The target is a DUF2513 domain-containing protein from Bacillaceae.

Target sequence: MKREMDLIKTILLYLEANARPDKWIRGLNVEGYTEDQVYYHIKLLTETRLIEGRDAGIDQYFMWYASTLTWEGHEFLESIRNEAVWNKIQEIVKDKGGSISMEVLKSLAIKVSESLFLS

Starting nanobody, numbered sequentially along the chain: QVQLVESGGGLVQAEGSLRLSCLVSGDTKGIISMGWYRQAPGKQREFVARILLGGGISYADSVRGRFTISKDNSKKTLYLQMGSLQPEDTAVYYCRLGMVGEYWGQGTQVTVSS

Predicted structure:
């Protein structure tokens, strides 16, 4: 299943605005994406420590719940909130054909943000 | 609770234009995306366009370049500007909110005559 950068940013923005530590987000519908795409990206964000998430799948059903952003998640979101940083990140991801790991992407977002801030 | 009311449909000649509106009432804080779908007679409902919380916009290939989705947060309204309309665009157009739960409008009829 393909990594969708717009979906990543949208989920992070949504959780910043709506998540609470005492509640799991379940059954989130995002226009233009399948249920499995949304679950996959929650899994991805959880495994890369950007959000608190939980594998909620039973047997052969693929399902993930989301909670709050982590500290790393907040830092990553603040970096990509800047449109210039976001556009640069998307260019690099497009050029590499999706071969960049999420760990590299997290580090890159911070570095691009720092470079633009100091200029 | 959240409710949706579409408007702006009607009868138009081919190559004409229409602007659809979707008024959102209630608390909008739980919305992650907004979109338009359509259903022609005897066909399945199909995706037309959507806009994400972060601003990302996507269109179905069949309408790209002819339709423009936008929103006005102060009016709680989603728009679909439809240009270069063709008879195959004839359908009931539905507004939908992306959020936890199912939120659809009642639909508005668009009829494009040749």
């Amino acid at each position: 299943m393909k990594r969708e950068m717009d979906l990543i940013k949208t989920i992070l923005l949504y959780l910043e605005a709506n998540a609470r530590p005492d509640k799991w987000i379940r059954g989130l519908n995002v226009e233009g994406y399948t249920e499995d795409q949304v679950y996959y990206h929650i899994k991805l964000l959880t495994e890369t420590r950007l959000i608190e998430g939980r594998d909620a799948g039973i047997d052969q059903y693929f399902m993930w719940y989301a909670s709050t952003l982590t500290w790393e998640g907040h830092e990553f979101l603040e970096s990509i909130r800047n449109e210039a940083v976001w556009n640069k990140i998307q260019e690099i991801v497009k050029d590499k054909g999706g071969s960049i790991s999420m760990e590299v992407l997290k580090s890159l977002a911070i570095k691009v943000s720092e470079s633009l801030f100091l200029s | 609770q959240v409710q949706l009311v579409e408007s702006g449909g009607g009868l138009v000649q081919a190559e004409g234009s229409l602007r659809l509106s979707c008024l959102v009432s209630g608390d909008t804080k739980g919305i992650i995306s907004m979109g338009w779908y359509r259903q022609a007679p005897g066909k399945q409902r199909e995706f037309v366009a959507r806009i994400l919380l972060g601003g990302g916009i996507s269109y179905a290939d069949s309408v790209r370049g002819r339709f423009t989705i936008s929103k006005d947060n102060s009016k709680k309204t989603l728009y679909l500007q439809m240009g270069s309309l063709q008879p195959e665009d004839t359908a009931v157009y539905y507004c939908r909110l992306g959020m936890v739960g199912e939120y659809w409008g009642q639909g508005t009829q668009v009829t494009v005559s040749s």

All structures and binding effects described here are computed, and however plausible they seem, none has been measured.

The mutant L52N/L53S/M99L/V100Q ranks far lower than the starting design. In the original CDR2, L52 packs against target D6, T10 and Y33, and L53 against target L13 and Y14. In CDR3, the M99 backbone hydrogen-bonds to target N29, and V100 rests on target L28. The mutant has no reliable pose. Losing nonpolar packing is a possible cause, but the changes cannot be judged separately.

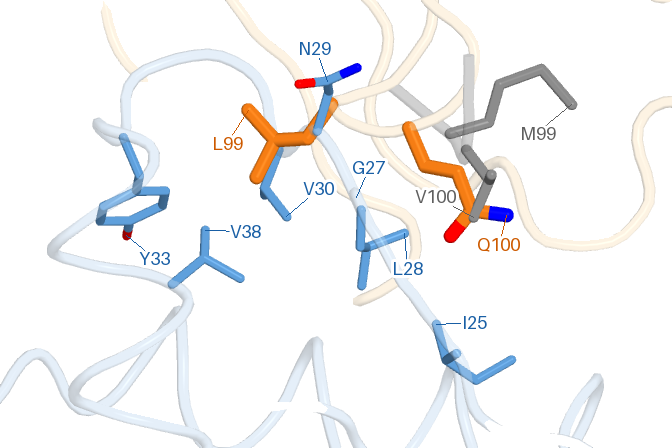
V100Q and M99L laid onto the parent pose near target L28, N29 and V30, with old side chains gray, new ones orange and target residues blue. In every panel, a dashed line is a polar contact in that particular model; the description keeps to bonds found in a majority of the models.

G35S, in CDR1, is expected to make a stronger binder. Glycine only grazes target E31, whereas serine hydrogen-bonds to it. Nearby, binder S33 shifts its hydrogen bond from the E31 backbone to the side chain, and binder R50 gains a salt bridge to the same glutamate. The binder's G54 backbone also bonds to target T10, although its I32 loses packing on target T10 and L28. A small hydroxyl group probably helps to satisfy the carboxylate without crowding it. This mutant becomes the parent sequence, the best design so far and the basis for further changes.

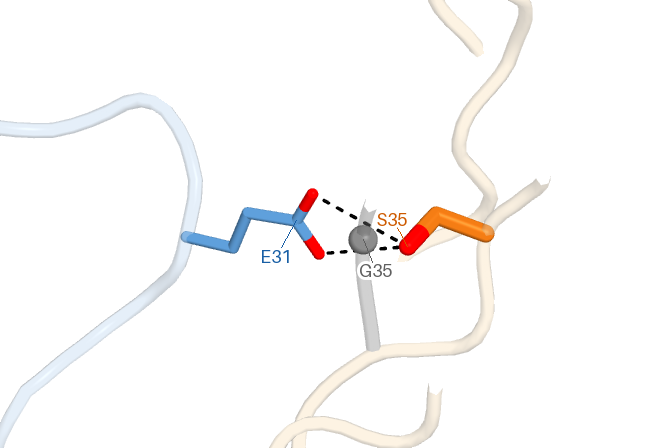
G35S beside target E31.

With V100Q alone, the design ranks higher. In the parent sequence this CDR3 valine only brushes target Y14, and glutamine makes no lasting contact with the target, so the contacts do not explain the gain. The change is carried forward.

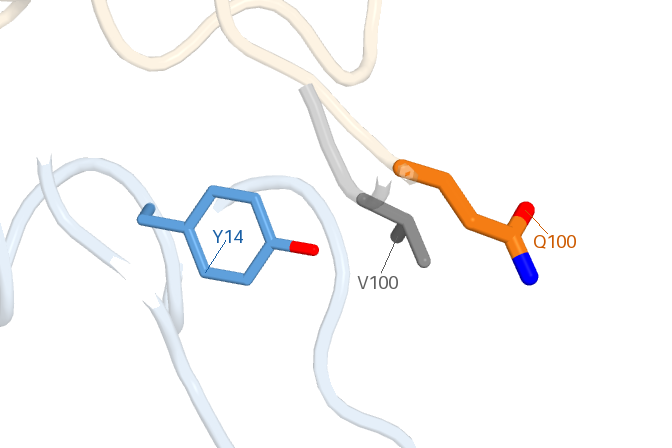
V100Q near target Y14.

G54S leaves the ranking about where it was. Serine keeps this CDR2 position's backbone hydrogen bond to target T10, adds one to D6 and packs against D6, K9 and T10. Binder L53 gains contact with target T10, while binder L52 loses contact with target D6. The extra contacts bring no net benefit, and glycine stays.

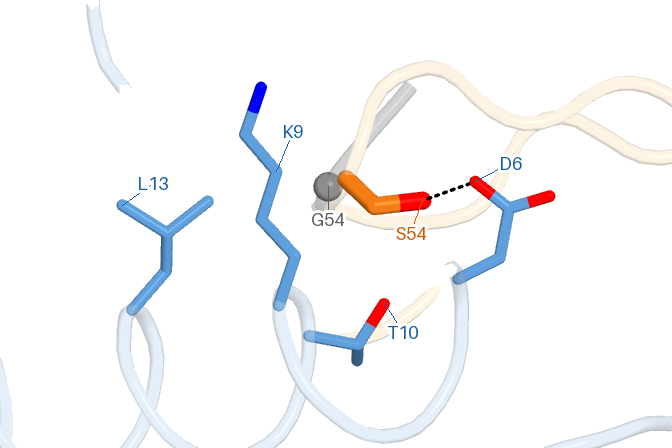
G54S among target D6, K9, T10 and L13.

R96Y is about as likely to bind as the parent sequence, by the model. This CDR3 arginine packs on target E31 and forms a salt bridge with it, and tyrosine retains only the packing. That salt bridge appears dispensable, perhaps because binder R50 also offers the glutamate a positive charge. The change is not adopted.

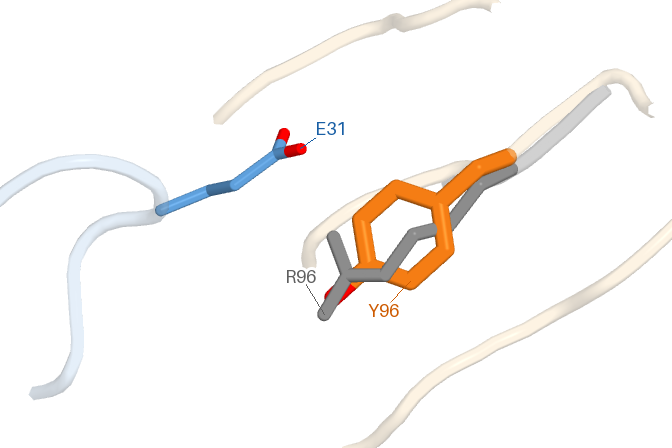
R96Y beside target E31.

The modelled interface deteriorates sharply with G54Q. Like serine, glutamine hydrogen-bonds to target D6 and packs on D6, K9 and T10, and binder L52 again loses its contact with D6. This time, however, the backbone bond to target T10 disappears and the pose shifts. The longer side chain seems not to fit against this helix without displacing the nanobody.

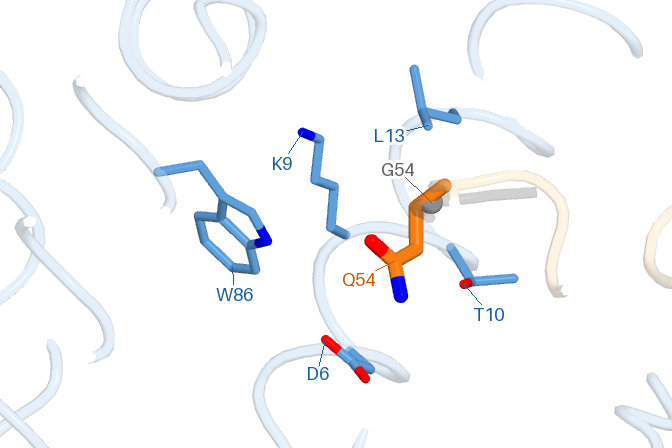
G54Q near target D6, K9, T10, L13 and W86.

S35N/R50K/L52R/R96W is expected to be a much weaker binder. In the parent sequence, S35, R50 and R96 all engage target E31, while L52 packs on target D6 and Y33. The model cannot place the mutant with confidence. Rebuilding so much of the glutamate's surroundings may be responsible, though the new arginine at position 52 could also contribute.

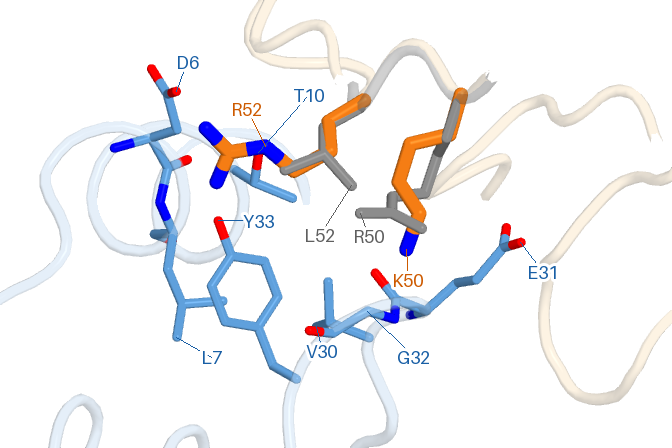
L52R and R50K laid onto the parent pose near target D6, T10, E31 and Y33.

The modelled interface improves with I31V/I32L/M34Q/L52T. In CDR1, binder positions 31 and 34 have no persistent target contact before or after, while L32 keeps the isoleucine's packing on target Y14 and exchanges target V30 for L28. In CDR2, T52 gives up the leucine's contact with target Y33 but hydrogen-bonds to D6 as well as packing on it, and the binder's G56 backbone gains a bond to D6 too. Better pairing of this aspartate is a plausible explanation, but the gain belongs to the changes as a group. All four enter the parent sequence.

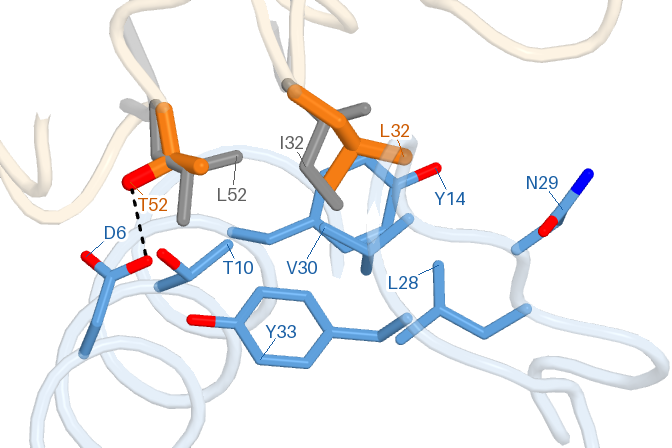
I32L and L52T with target D6, T10, Y14, L28, V30 and Y33.

R50A ranks far lower. The CDR2 arginine packs on target E31, hydrogen-bonds to its backbone and forms a salt bridge with its side chain, and alanine preserves only the packing. Binder T52 also loses its packing on target D6, although the binder's G55 backbone gains a bond there. Unlike R96, this arginine seems hard to spare, perhaps because it holds both parts of the glutamate.

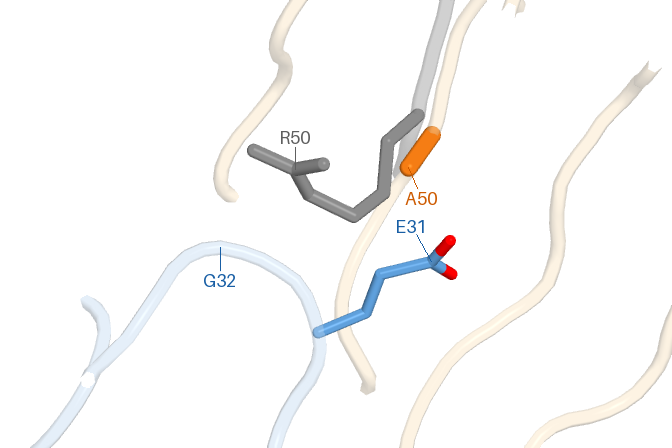
R50A beside target E31 and G32.

By the model, G55Y is less likely to bind. Glycine and tyrosine alike make only marginal contact with target D6. Elsewhere, binder L32 gains packing on target V30 and binder T52 a hydrogen bond to target T10, so the contacts do not account for the decline. This glycine-rich stretch of CDR2 may need a backbone shape that tyrosine adopts less readily.

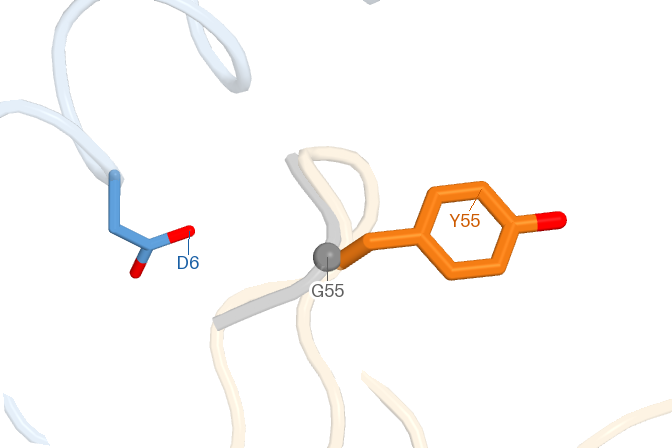
G55Y near target D6.

G30Y/L32P/S33L/L53N falls far lower in the ranking. In the parent sequence, G30 lies at the edge of target Y14 and N18, L32 packs on target Y14 and L28, S33 hydrogen-bonds to target E31, and L53 covers target L13 and Y14. No dependable pose emerges for the mutant. It loses both leucines around Y14 and a hydroxyl partner of E31, and proline may distort CDR1, but no single cause is established.

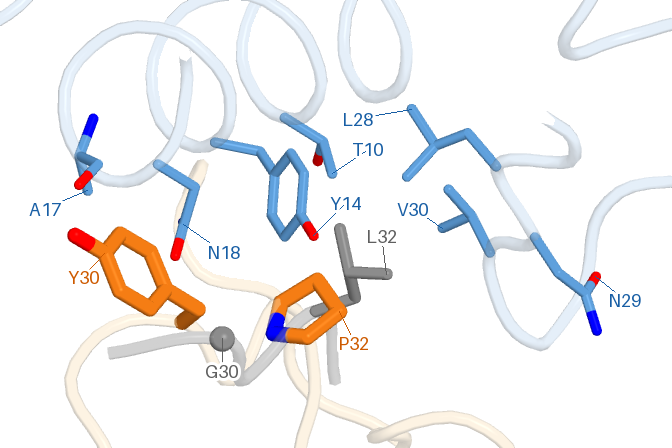
L32P and G30Y laid onto the parent pose near target Y14, A17, N18 and L28.

A weaker binder is expected from T52L/G54S/G56S/Q100E. Leucine at position 52 returns to target Y33 and gives up the threonine's contacts with D6. Binder S54 packs on target D6, K9 and T10, with backbone bonds to the last two, and binder S56 bonds to D6 through its side chain in place of the glycine's backbone. Position 100 goes from grazing target Y14 to no steady contact, and binder R50 loses its bond to the target E31 backbone. Since G54S alone is neutral in an earlier parent sequence, the other changes or their combination are the likelier cause.

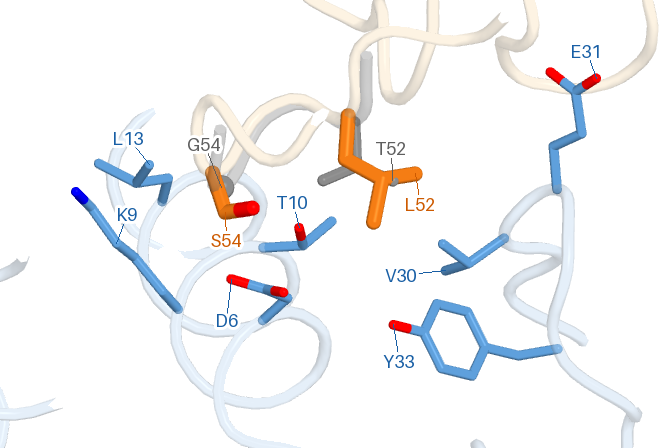
G54S and T52L with target D6, K9, T10 and Y33.

G54D makes binding much less likely, according to the model. Glycine bonds to target T10 through its backbone, whereas the aspartate mutant has no trustworthy pose. A carboxylate here would lie near target D6, so charge repulsion may add to the crowding suspected with glutamine.

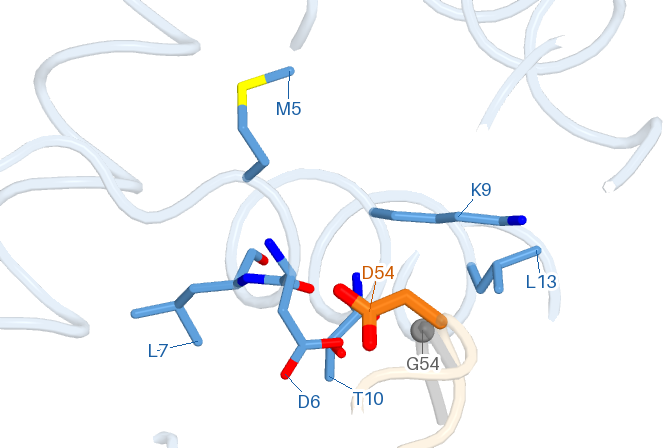
G54D laid onto the parent pose near target D6, K9 and T10.

For S33P/S35T/T52N/G54K, the modelled interface deteriorates severely. In the parent sequence, S33 and S35 hydrogen-bond to target E31, T52 to target D6, and the G54 backbone to target T10. The mutant's placement is too uncertain to assign contacts. Proline removes a hydroxyl and lysine adds bulk where glutamine is poorly tolerated, though neither is tested alone.

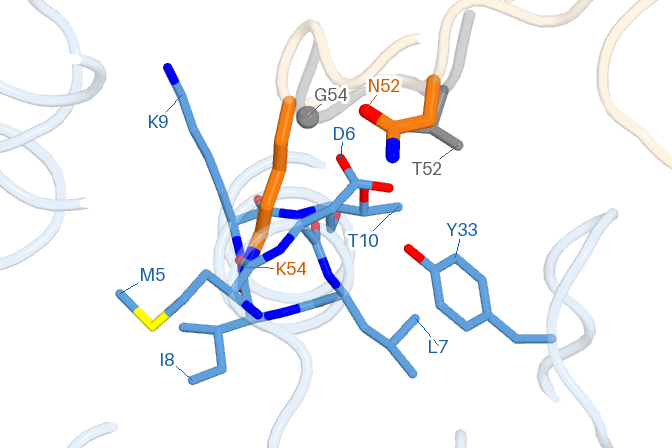
G54K and T52N laid onto the parent pose near target D6, K9, T10 and Y33.

R50N ranks far below the parent sequence. Asparagine still packs on target E31, but it makes neither the arginine's salt bridge nor its bond to the target backbone. Binder S33 and S35 lose their hydrogen bonds to E31 as well. Together with the alanine result, this suggests that the site needs arginine's reach and charge, and that polarity alone is insufficient.

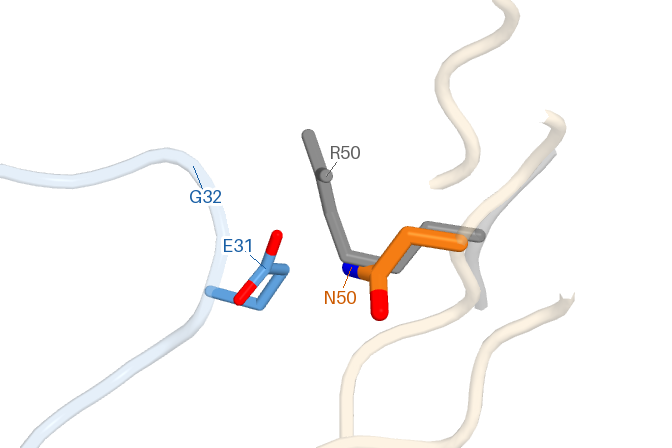
R50N beside target E31 and G32.

S35K is expected to bind far more weakly. Lysine replaces the serine's hydrogen bond to target E31 with packing and a salt bridge, but binder S33 loses its hydrogen bond to that glutamate and binder R50 its salt bridge. The long side chain apparently displaces existing partners, so even a complementary charge can be costly.

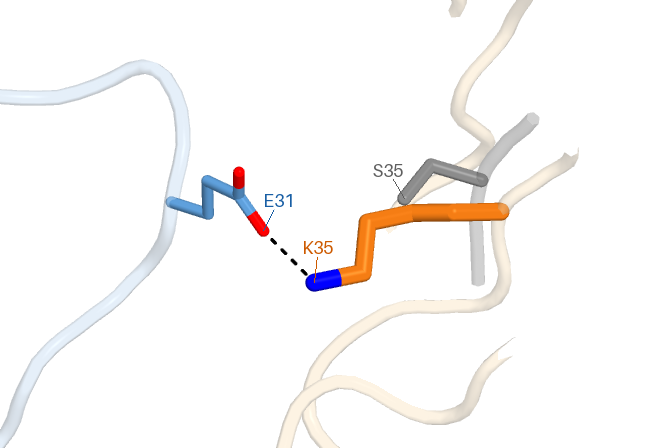
S35K beside target E31.

With T52A, the design ranks much lower. Threonine packs on and hydrogen-bonds to target D6, whereas alanine only skims target T10. The bonds from the binder's G56 backbone to target D6 and from binder R50 to the target E31 backbone also vanish, although binder L32 gains packing on target V30. Threonine thus appears to support neighbouring contacts as well as its own.

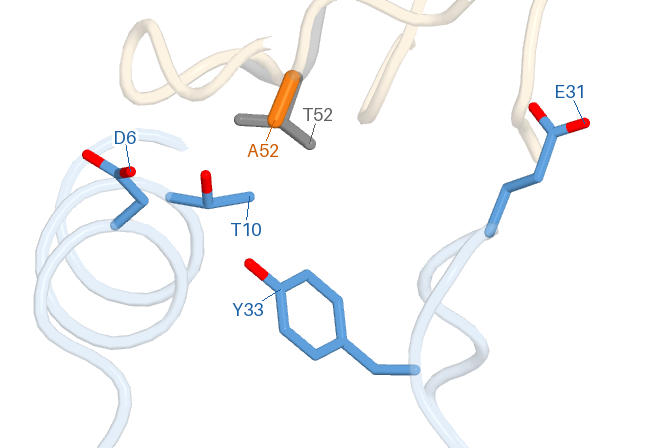
T52A near target D6, T10, E31 and Y33.

The best design overall is I31V/I32L/M34Q/G35S/L52T/V100Q. It ranks far higher than the starting nanobody, and its interface is predicted with confidence.

Final sequence: QVQLVESGGGLVQAEGSLRLSCLVSGDTKGVLSQSWYRQAPGKQREFVARITLGGGISYADSVRGRFTISKDNSKKTLYLQMGSLQPEDTAVYYCRLGMQGEYWGQGTQVTVSS

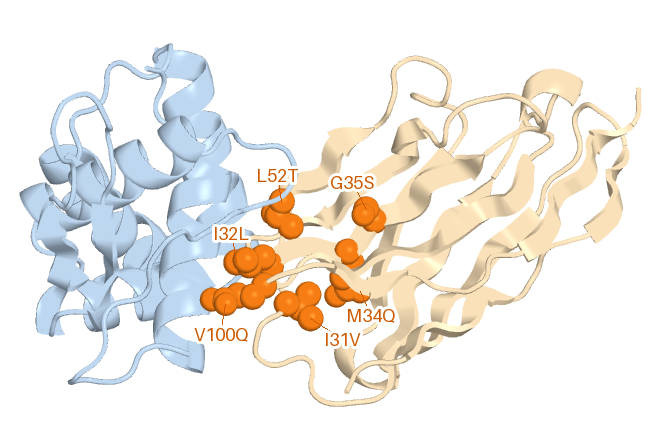
The final complex, with the target pale blue, the binder pale orange and side chains that differ from the start shown as orange spheres.

The predictions favor a binder that surrounds target E31 with small hydroxyl side chains at positions 33 and 35 and an arginine at 50. Framework Y37 adds a hydrogen bond, and position 96 accepts arginine or tyrosine. At the target helix bearing D6 and T10, they favor threonine at 52 and a compact, glycine-rich CDR2 whose backbone bonds through G54 and G56. Binder L32 and L53 supply nonpolar cover for target L13, Y14 and L28, although neither is tested alone, and the binder's K29 backbone bonds to target N18. Glutamine is preferred to valine at 100, without an evident contact to explain it.

The predictions argue against short replacements for R50, lysine at 35, alanine at 52, glutamine or aspartate at 54, and tyrosine at 55. Added contacts or charges are not enough in themselves, and the favored side chains appear to be those that leave the hydrogen bonds around target E31, D6 and T10 intact.